# Nanobody mutations against a viral capsid protein

The target is a capsid protein from unclassified RNA viruses ShiM-2016.

Target sequence: MSISLKDTKAAAVAYAIYRVRDNRAEYIGPAHSDLSKDMVILTSQAPKVTATSYGNRRSNLNVVQTTQVTTPVSSDQVKRDMKLDASASIPNGATLAQFKELTARLASALADDALVESFFLTGKIEY

Starting nanobody, numbered sequentially along the chain: QVQLQESGGGLVQPGGSLRLSCAASGTIIDETLMGWYRQAPGKERELVASINIDGETSYAESVEGRFTISRDNVKNTLYLQMNSLKPEDTAMYYCRDMLSGSWGQGTQVTVSS

Predicted structure:
């Protein structure tokens, strides 16, 4: 089983399943090496059903890539990890159509370069 | 250090078969994620098949049902059995230890009449 994602040029990037343990699946991408990560990690926790609630499924999709940046003391680059998480808590019984309203809003925010730059890269939170 | 040596490529007619081999040293192939990639002229390398530590396999849609990844843990050798070959399968095929990032040098597969 693999996950096919897209890079910034809309080209397919295949992530191959490496390991599945304890509701966690780790996928490895083509840029991965001993010294540099290229990973997608999926976790899912089943709903806790009670007498009064069907509970929520809690899931996370984590994208991790190692990048190189300079430091204040050297022009040499050092490796640091970047991570982006998408977390969902979905009531058991919710439909795909209901959930797509959330994914559409998140996808549009992540596609907005001005928002991404001002929020994630510079920390602006008041618009 | 991980070293990977592919062999078994060649020229074959459409509908034919080939088996690629990848002899590995410096890694134990059933303790890592091994994969076969291919690169056609003018294209980027693409993952064709993988096999993980639990023996779970994965295939690109374009080769599923025709290609089979396997390994011989005694010989520390990875295989790709390629059946029902098409001209579109023409590429340089690479063995990779996907955790270390190490690549073999590649073996050419050419499918033409």
């Amino acid at each position: 089983m693999s996950i096919s994602l897209k890079d910034t040029k809309a080209a397919a990037v295949a992530y191959a399943i490496y390991r599945v343990r304890d509701n966690r699946a780790e996928y490895i991408g083509p840029a991965h090496s001993d010294l540099s990560k290229d990973m997608v990690i999926l976790t899912s926790q089943a709903p806790k059903v009670t007498a009064t609630s069907y509970g929520n499924r809690r899931s996370n999709l984590n994208v991790v890539q190692t990048t190189q940046v300079t430091t204040p003391v050297s022009s040499d680059q050092v490796k640091r990890d970047m991570k982006l998480d998408a977390s969902a808590s979905i009531p058991n019984g919710a439909t795909l159509a209901q959930f797509k309203e959330l994914t559409a809003r998140l996808a549009s925010a992540l596609a907005d370069d001005a928002l991404v730059e001002s929020f994630f890269l510079t920390g602006k939170i008041e618009y | 250090q991980v070293q990977l040596q592919e062999s078994g490529g060649g020229l074959v007619q459409p509908g034919g078969s080939l088996r690629l081999s990848c002899a590995a040293s410096g890694t134990i192939i059933d303790e890592t994620l091994m994969g076969w990639y291919r690169q056609a002229p003018g294209k980027e390398r693409e993952l064709v098949a993988s096999i993980n530590i639990d023996g779970e396999t994965s295939y690109a849609e374009s080769v599923e049902g025709r290609f089979t990844i396997s390994r011989d843990n005694v010989k520390n050798t990875l295989y790709l059995q390629m059946n029902s070959l098409k001209p579109e399968d023409t590429a340089m095929y690479y063995c990779r230890d996907m955790l270390s990032g190490s690549w073999g040098q590649g073996t050419q597969v050419t499918v033409s009449s």

All structures and binding effects here are model predictions and should not be taken as experimental findings.

## CDR2 and the target's N-terminus

Problem: Is the T57Y/S58L/G101H design predicted to retain less affinity than the template (the best design so far, here the starting nanobody)?

Solution: Yes, far less. In the template, CDR2 residue S58 packs against target M1, which T57 only grazes, while G101 in CDR3 skirts target H32 and S33. All three side chains grow, so crowding is plausible, but no reliable complex emerges to show it.

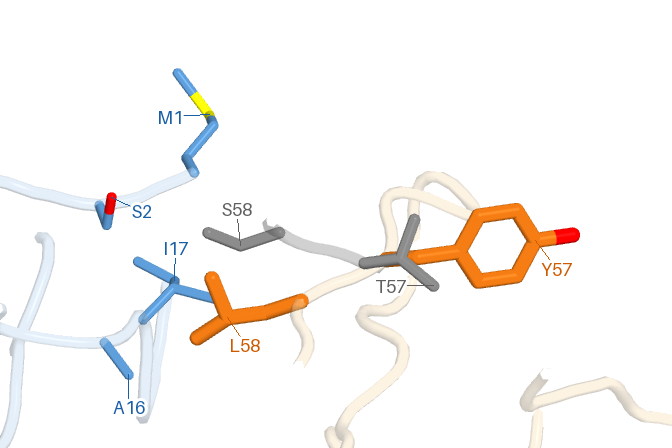
S58L and T57Y near target M1, S2, A16 and I17, with old side chains gray, new ones orange and target residues blue. In every panel, a dashed line is a polar contact in that particular model; the discussion ignores those that don't recur across predictions.

Problem: What is the likely effect of S58T/G101D?

Solution: Likely a large loss in binding, with no dependable pose. Threonine adds a branch beside target M1, and aspartate puts a charge near target H32 and S33 while restricting a flexible backbone. Either could be responsible.

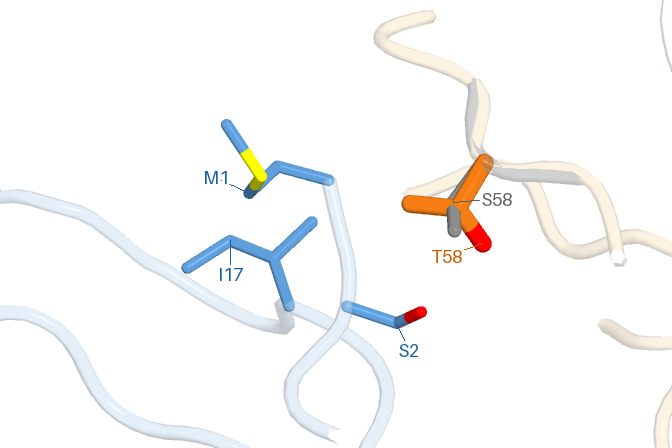
S58T overlaid on the template's pose, with target M1, S2 and I17.

Problem: Explain what I53Y/S58L does to predicted binding.

Solution: It severely impairs binding, and the model cannot place the binder with confidence. CDR2 residue I53 only brushes target Y18 and R21. Leucine at 58 recurs in a losing design, suggesting limited room beside target M1, though the bulky tyrosine may also contribute.

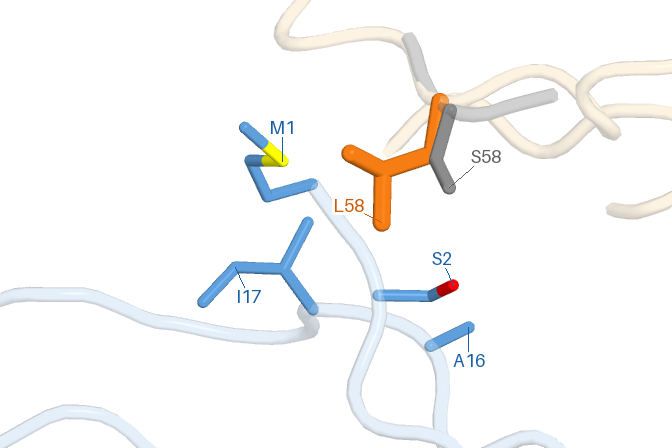
S58L with target M1, S2, A16 and I17.

## CDR3 and the target loop from P30 to D34

Problem: In the model, does I53L/L99G/S100N tighten or loosen the complex?

Solution: It loosens it greatly, leaving no trustworthy pose. Binder L99 packs against target Y18 and I28, and both L99 and S100 form backbone hydrogen bonds with target D34. Glycine removes that hydrophobic side chain and may slacken the loop, although its effect is not isolated.

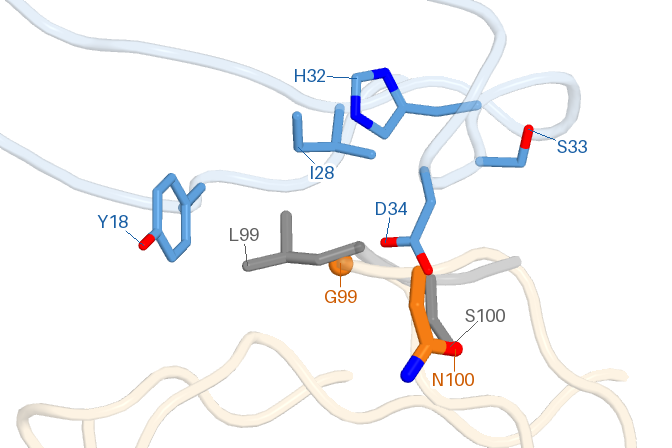
L99G and S100N overlaid on the template's pose, with target Y18, I28, H32, S33 and D34.

Problem: Is the S58A/R96K design expected to keep, gain or lose binding?

Solution: It is expected to gain, and becomes the template. A58 preserves the packing on target M1, where a small nonpolar side chain seems apt. In CDR3, R96 packed on target P30 and hydrogen-bonded to the backbones of P30 and H32; K96 keeps only the P30 bond. Meanwhile, binder N52 gains a bond to the backbone of target I17, so the binder may sit better overall.

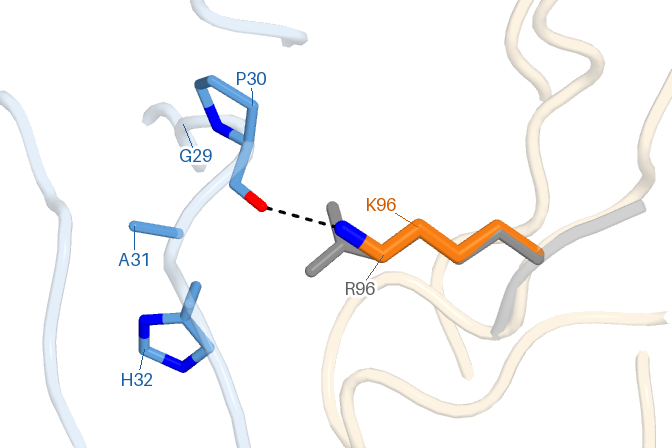
R96K with target G29, P30, A31 and H32.

Problem: Does A58N/K96I retain less predicted affinity than the template?

Solution: Yes, it retains less. N58 packs on target M1 and S2 and hydrogen-bonds to their backbones, and binder Y37 now packs on target P30. However, I96 cannot donate lysine's bond to P30 and makes no lasting contact. Binder N52 also loses its bond to target I17, and binder D54 its salt bridge with target R21. These losses apparently outweigh the gains.

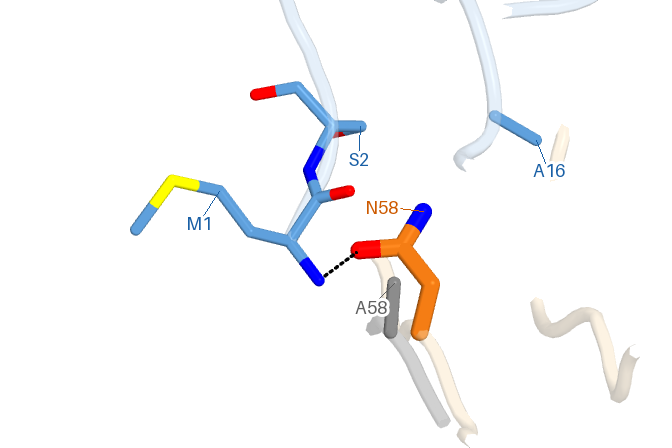
A58N with target M1, S2 and A16.

Problem: What is the likely effect of S50K/S100D?

Solution: Likely a steep loss in binding, without a credible pose. CDR2 residue S50 lightly touches target A16, a poor partner for a long, charged lysine. Aspartate at 100 might also be repelled by target D34, with which S100 shares a backbone bond.

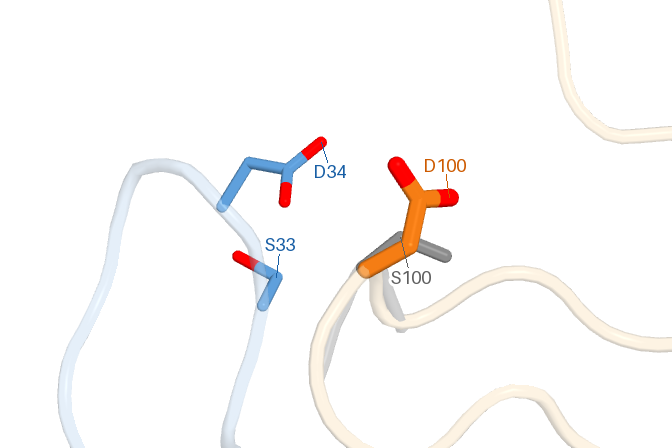
S100D overlaid on the template's pose, with target S33 and D34.

## The surface around target Y18

Problem: Explain what L33S/N52R does to modelled binding.

Solution: It badly impairs binding, and no reliable complex forms. CDR1 residue L33 packs on target Y18 and I28, while CDR2 residue N52 rests on Y18 and bonds to the backbones of I17 and Y18. Serine offers little hydrophobic surface, and arginine is probably too long to reproduce those bonds.

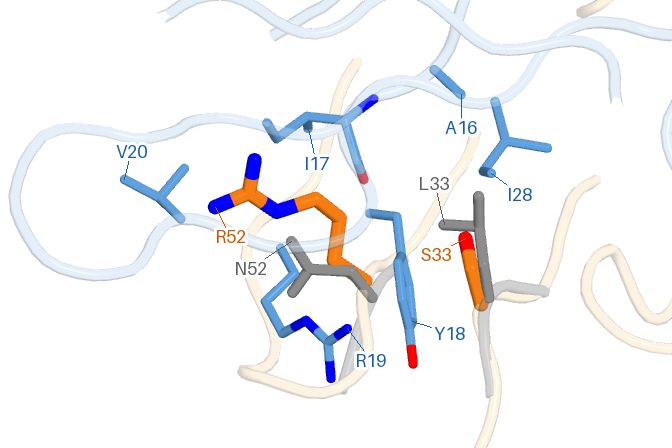
N52R and L33S overlaid on the template's pose, with target A16, I17, Y18, R19, V20 and I28.

Problem: In the model, does L33Q/G101F tighten or loosen the complex?

Solution: It loosens it sharply, leaving the placement uncertain. Glutamine brings a polar amide to the greasy patch at target Y18 and I28. Phenylalanine adds a large ring where glycine just grazed target H32 and S33. Either mismatch could explain the result.

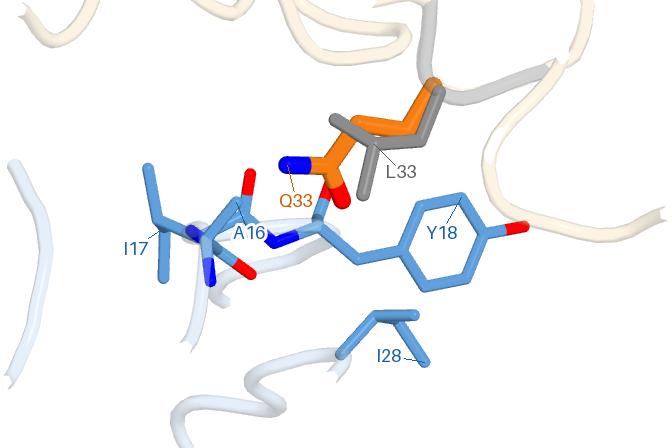
L33Q overlaid on the template's pose, with target A16, I17, Y18 and I28.

Problem: Is L33M/N52I/A58Y expected to keep, gain or lose binding?

Solution: It is expected to lose a great deal, with no convincing pose. Methionine keeps position 33 hydrophobic, but isoleucine lacks the amide N52 offers the target backbone, and tyrosine may crowd target M1. This design cannot tell us whether methionine alone is tolerated.

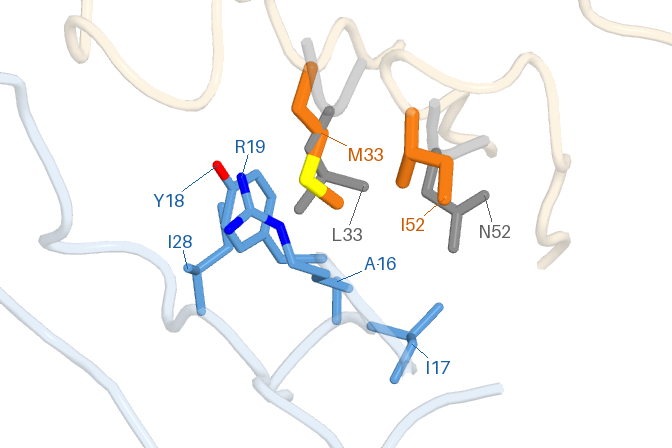
L33M and N52I with target A16, I17, Y18, R19 and I28.

## The edges of the interface

Problem: Does E56Q/T57L retain less predicted affinity than the template?

Solution: No, it retains about the same, and the template stays. Like E56, Q56 only skims target I17 and V20. L57 keeps the hydrogen bond T57 makes with target M1; it joins the two backbones, which may explain why the side chain can change.

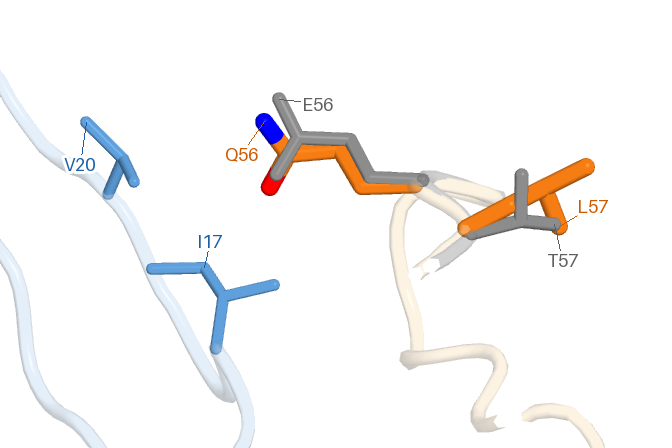
E56Q and T57L with target I17 and V20.

Problem: What is the likely effect of L99M/S100M?

Solution: Likely a gain in binding, and both mutations enter the template. M99 preserves leucine's packing on target Y18 and I28 and its backbone bond with D34. M100 trades serine's backbone bond for packing against D34. The long, flexible side chain may cover more surface, though neither mutation is tested alone.

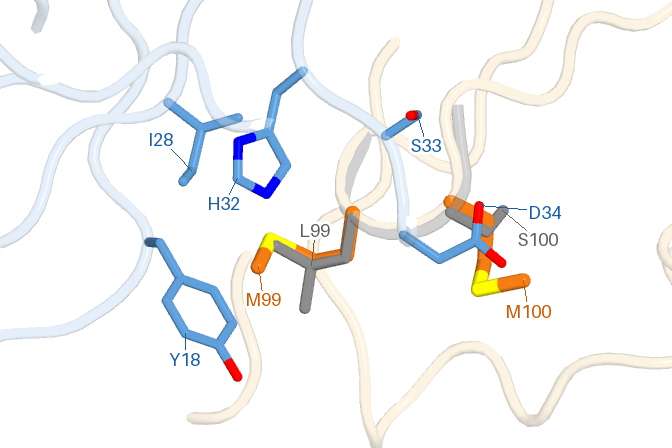
L99M and S100M with target Y18, I28, H32, S33 and D34.

## The target strand at A16 to Y18 and its neighbors

Problem: Explain what L33P/Y59H/K96R does to predicted binding.

Solution: It strongly impairs binding, and no dependable pose remains. In this template, L33 packs on target A16, I17, Y18 and I28; proline could sacrifice that packing and distort CDR1. Binder Y59 only grazes target M1. Arginine replaces the lysine bonded to target P30, but it allowed a pose in the starting design, making it a weaker suspect.

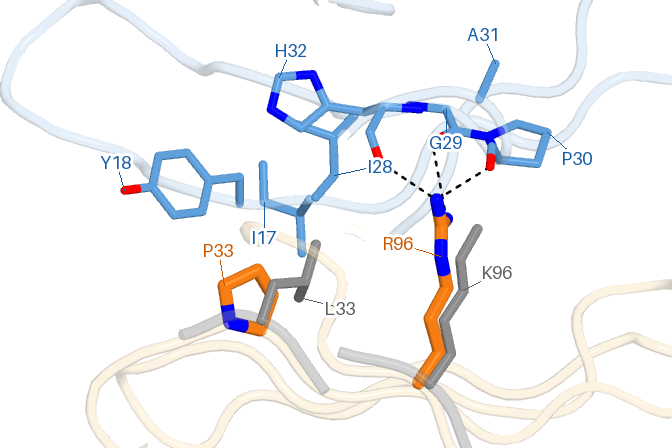
L33P and K96R with target I17, Y18, I28, G29, P30, A31 and H32.

Problem: In the model, does L33R/D54N/A58V tighten or loosen the complex?

Solution: It loosens it drastically, with no reliable placement. Arginine brings charge to the hydrophobic patch around target Y18, asparagine removes the charge that pairs CDR2 with target R21, and valine adds bulk beside target M1. Any of these could contribute.

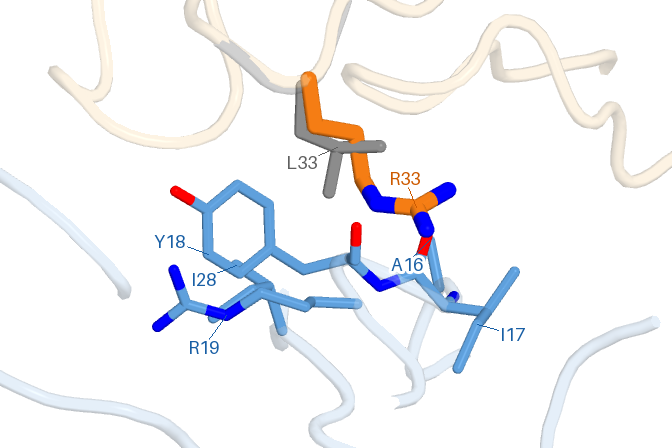
L33R overlaid on the template's pose, with target A16, I17, Y18, R19 and I28.

Problem: Is S50V/M100V expected to keep, gain or lose binding?

Solution: It is expected to lose heavily, leaving no credible pose. Valine adds a branch where S50 just meets target A16, and at 100 it lacks methionine's reach along target D34. These contacts do not readily explain so large a drop.

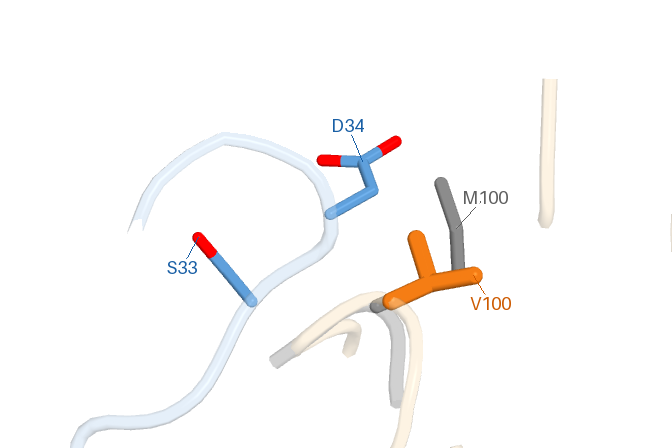
M100V with target S33 and D34.

Problem: Does D54E/M100A retain less predicted affinity than the template?

Solution: Yes, it retains less. E54 keeps the negative charge yet loses the salt bridge with target R21, suggesting that length matters too. A100 merely grazes target S33 and D34, where methionine packed on D34. Binder I53 also loses its packing on target Y18.

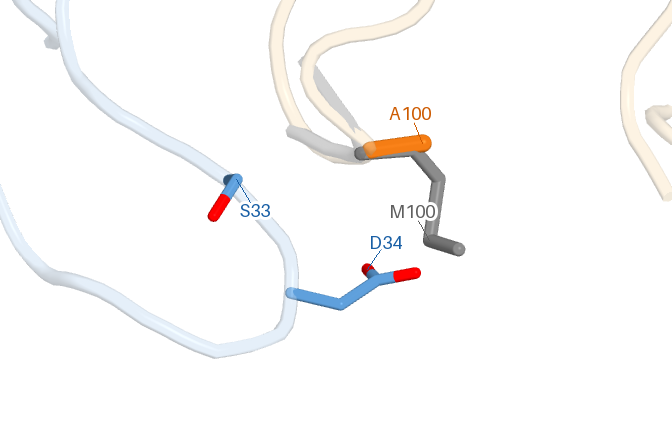
M100A with target S33 and D34.

Problem: What is the likely effect of I53P/T57S/M99L?

Solution: Likely a gain in binding, and this design becomes the template. I53 packed on target Y18 and R19, whereas P53 packs only on Y18. S57 brushes target M1, where T57 had no stable contact in the outgoing template. L99 returns with the same contacts as methionine. The contacts do not explain the gain, though proline may stiffen CDR2 in a useful shape.

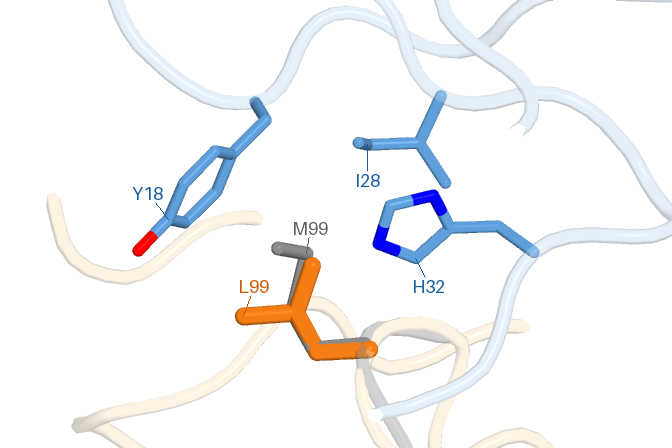
M99L with target Y18, I28 and H32.

Problem: Explain what N52F/M98I does to modelled binding.

Solution: It greatly impairs binding, and the pose becomes unreliable. Phenylalanine cannot make the side-chain hydrogen bond from N52 to the backbone of target Y18. In CDR3, branched isoleucine may also fit target A16 less well than the flexible M98 does.

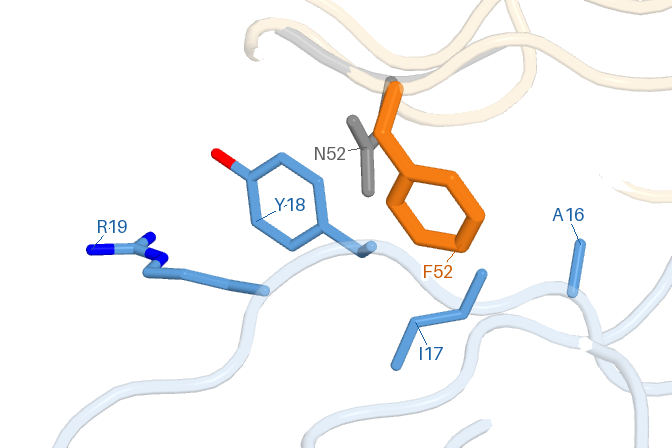
N52F overlaid on the template's pose, with target A16, I17, Y18 and R19.

Problem: In the model, does L33G/S57A tighten or loosen the complex?

Solution: It loosens it severely, with no trustworthy pose. Glycine removes the side chain covering target Y18 and I28. S57 only skims target M1, so L33G seems the likelier cause.

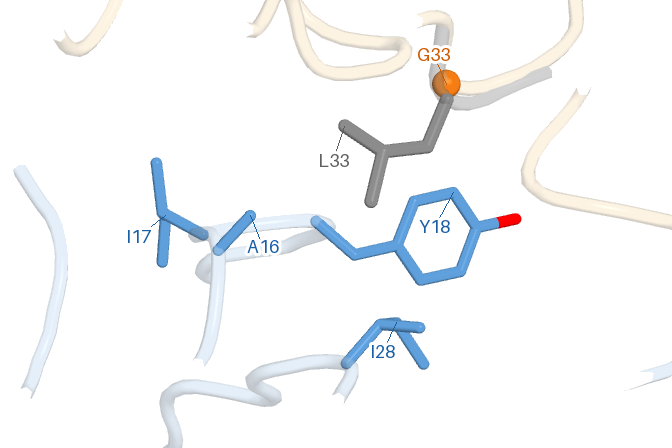
L33G overlaid on the template's pose, with target A16, I17, Y18 and I28.

## What this target wants from a binder

The best design carries I53P/T57S/S58A/R96K/S100M. It has a confidently modelled interface and is predicted to bind far better than the starting nanobody.

Final sequence: QVQLQESGGGLVQPGGSLRLSCAASGTIIDETLMGWYRQAPGKERELVASINPDGESAYAESVEGRFTISRDNVKNTLYLQMNSLKPEDTAMYYCKDMLMGSWGQGTQVTVSS

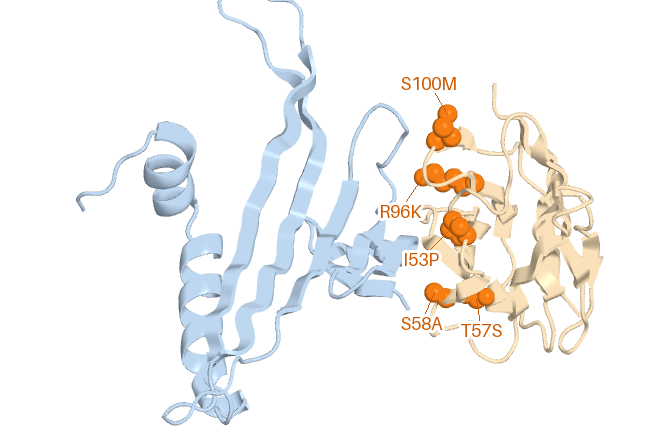
The whole final complex, with the target pale blue, the binder pale orange and side chains that differ from the start as orange spheres.

The predictions favor hydrophobic cover for target Y18 and I28, supplied by binder L33 and by leucine or methionine at 99, whose backbone also bonds to target D34. Binder P53 adds packing on Y18, M98 meets target A16, and framework L47 meets target A14.

They also favor hydrogen-bond donors facing the target backbone: asparagine at 52 for Y18 and lysine at 96 for P30. At the edges, the preferred binder residues are a small alanine at 58 against target M1 and a long methionine at 100 against target D34.

The predictions argue against replacing binder L33 or N52, enlarging positions 50, 58 or 101, shortening M100, or altering D54, which pairs with target R21 in some templates. Because every design combines mutations, these preferences are inferred from patterns across designs, and none is established for a single residue.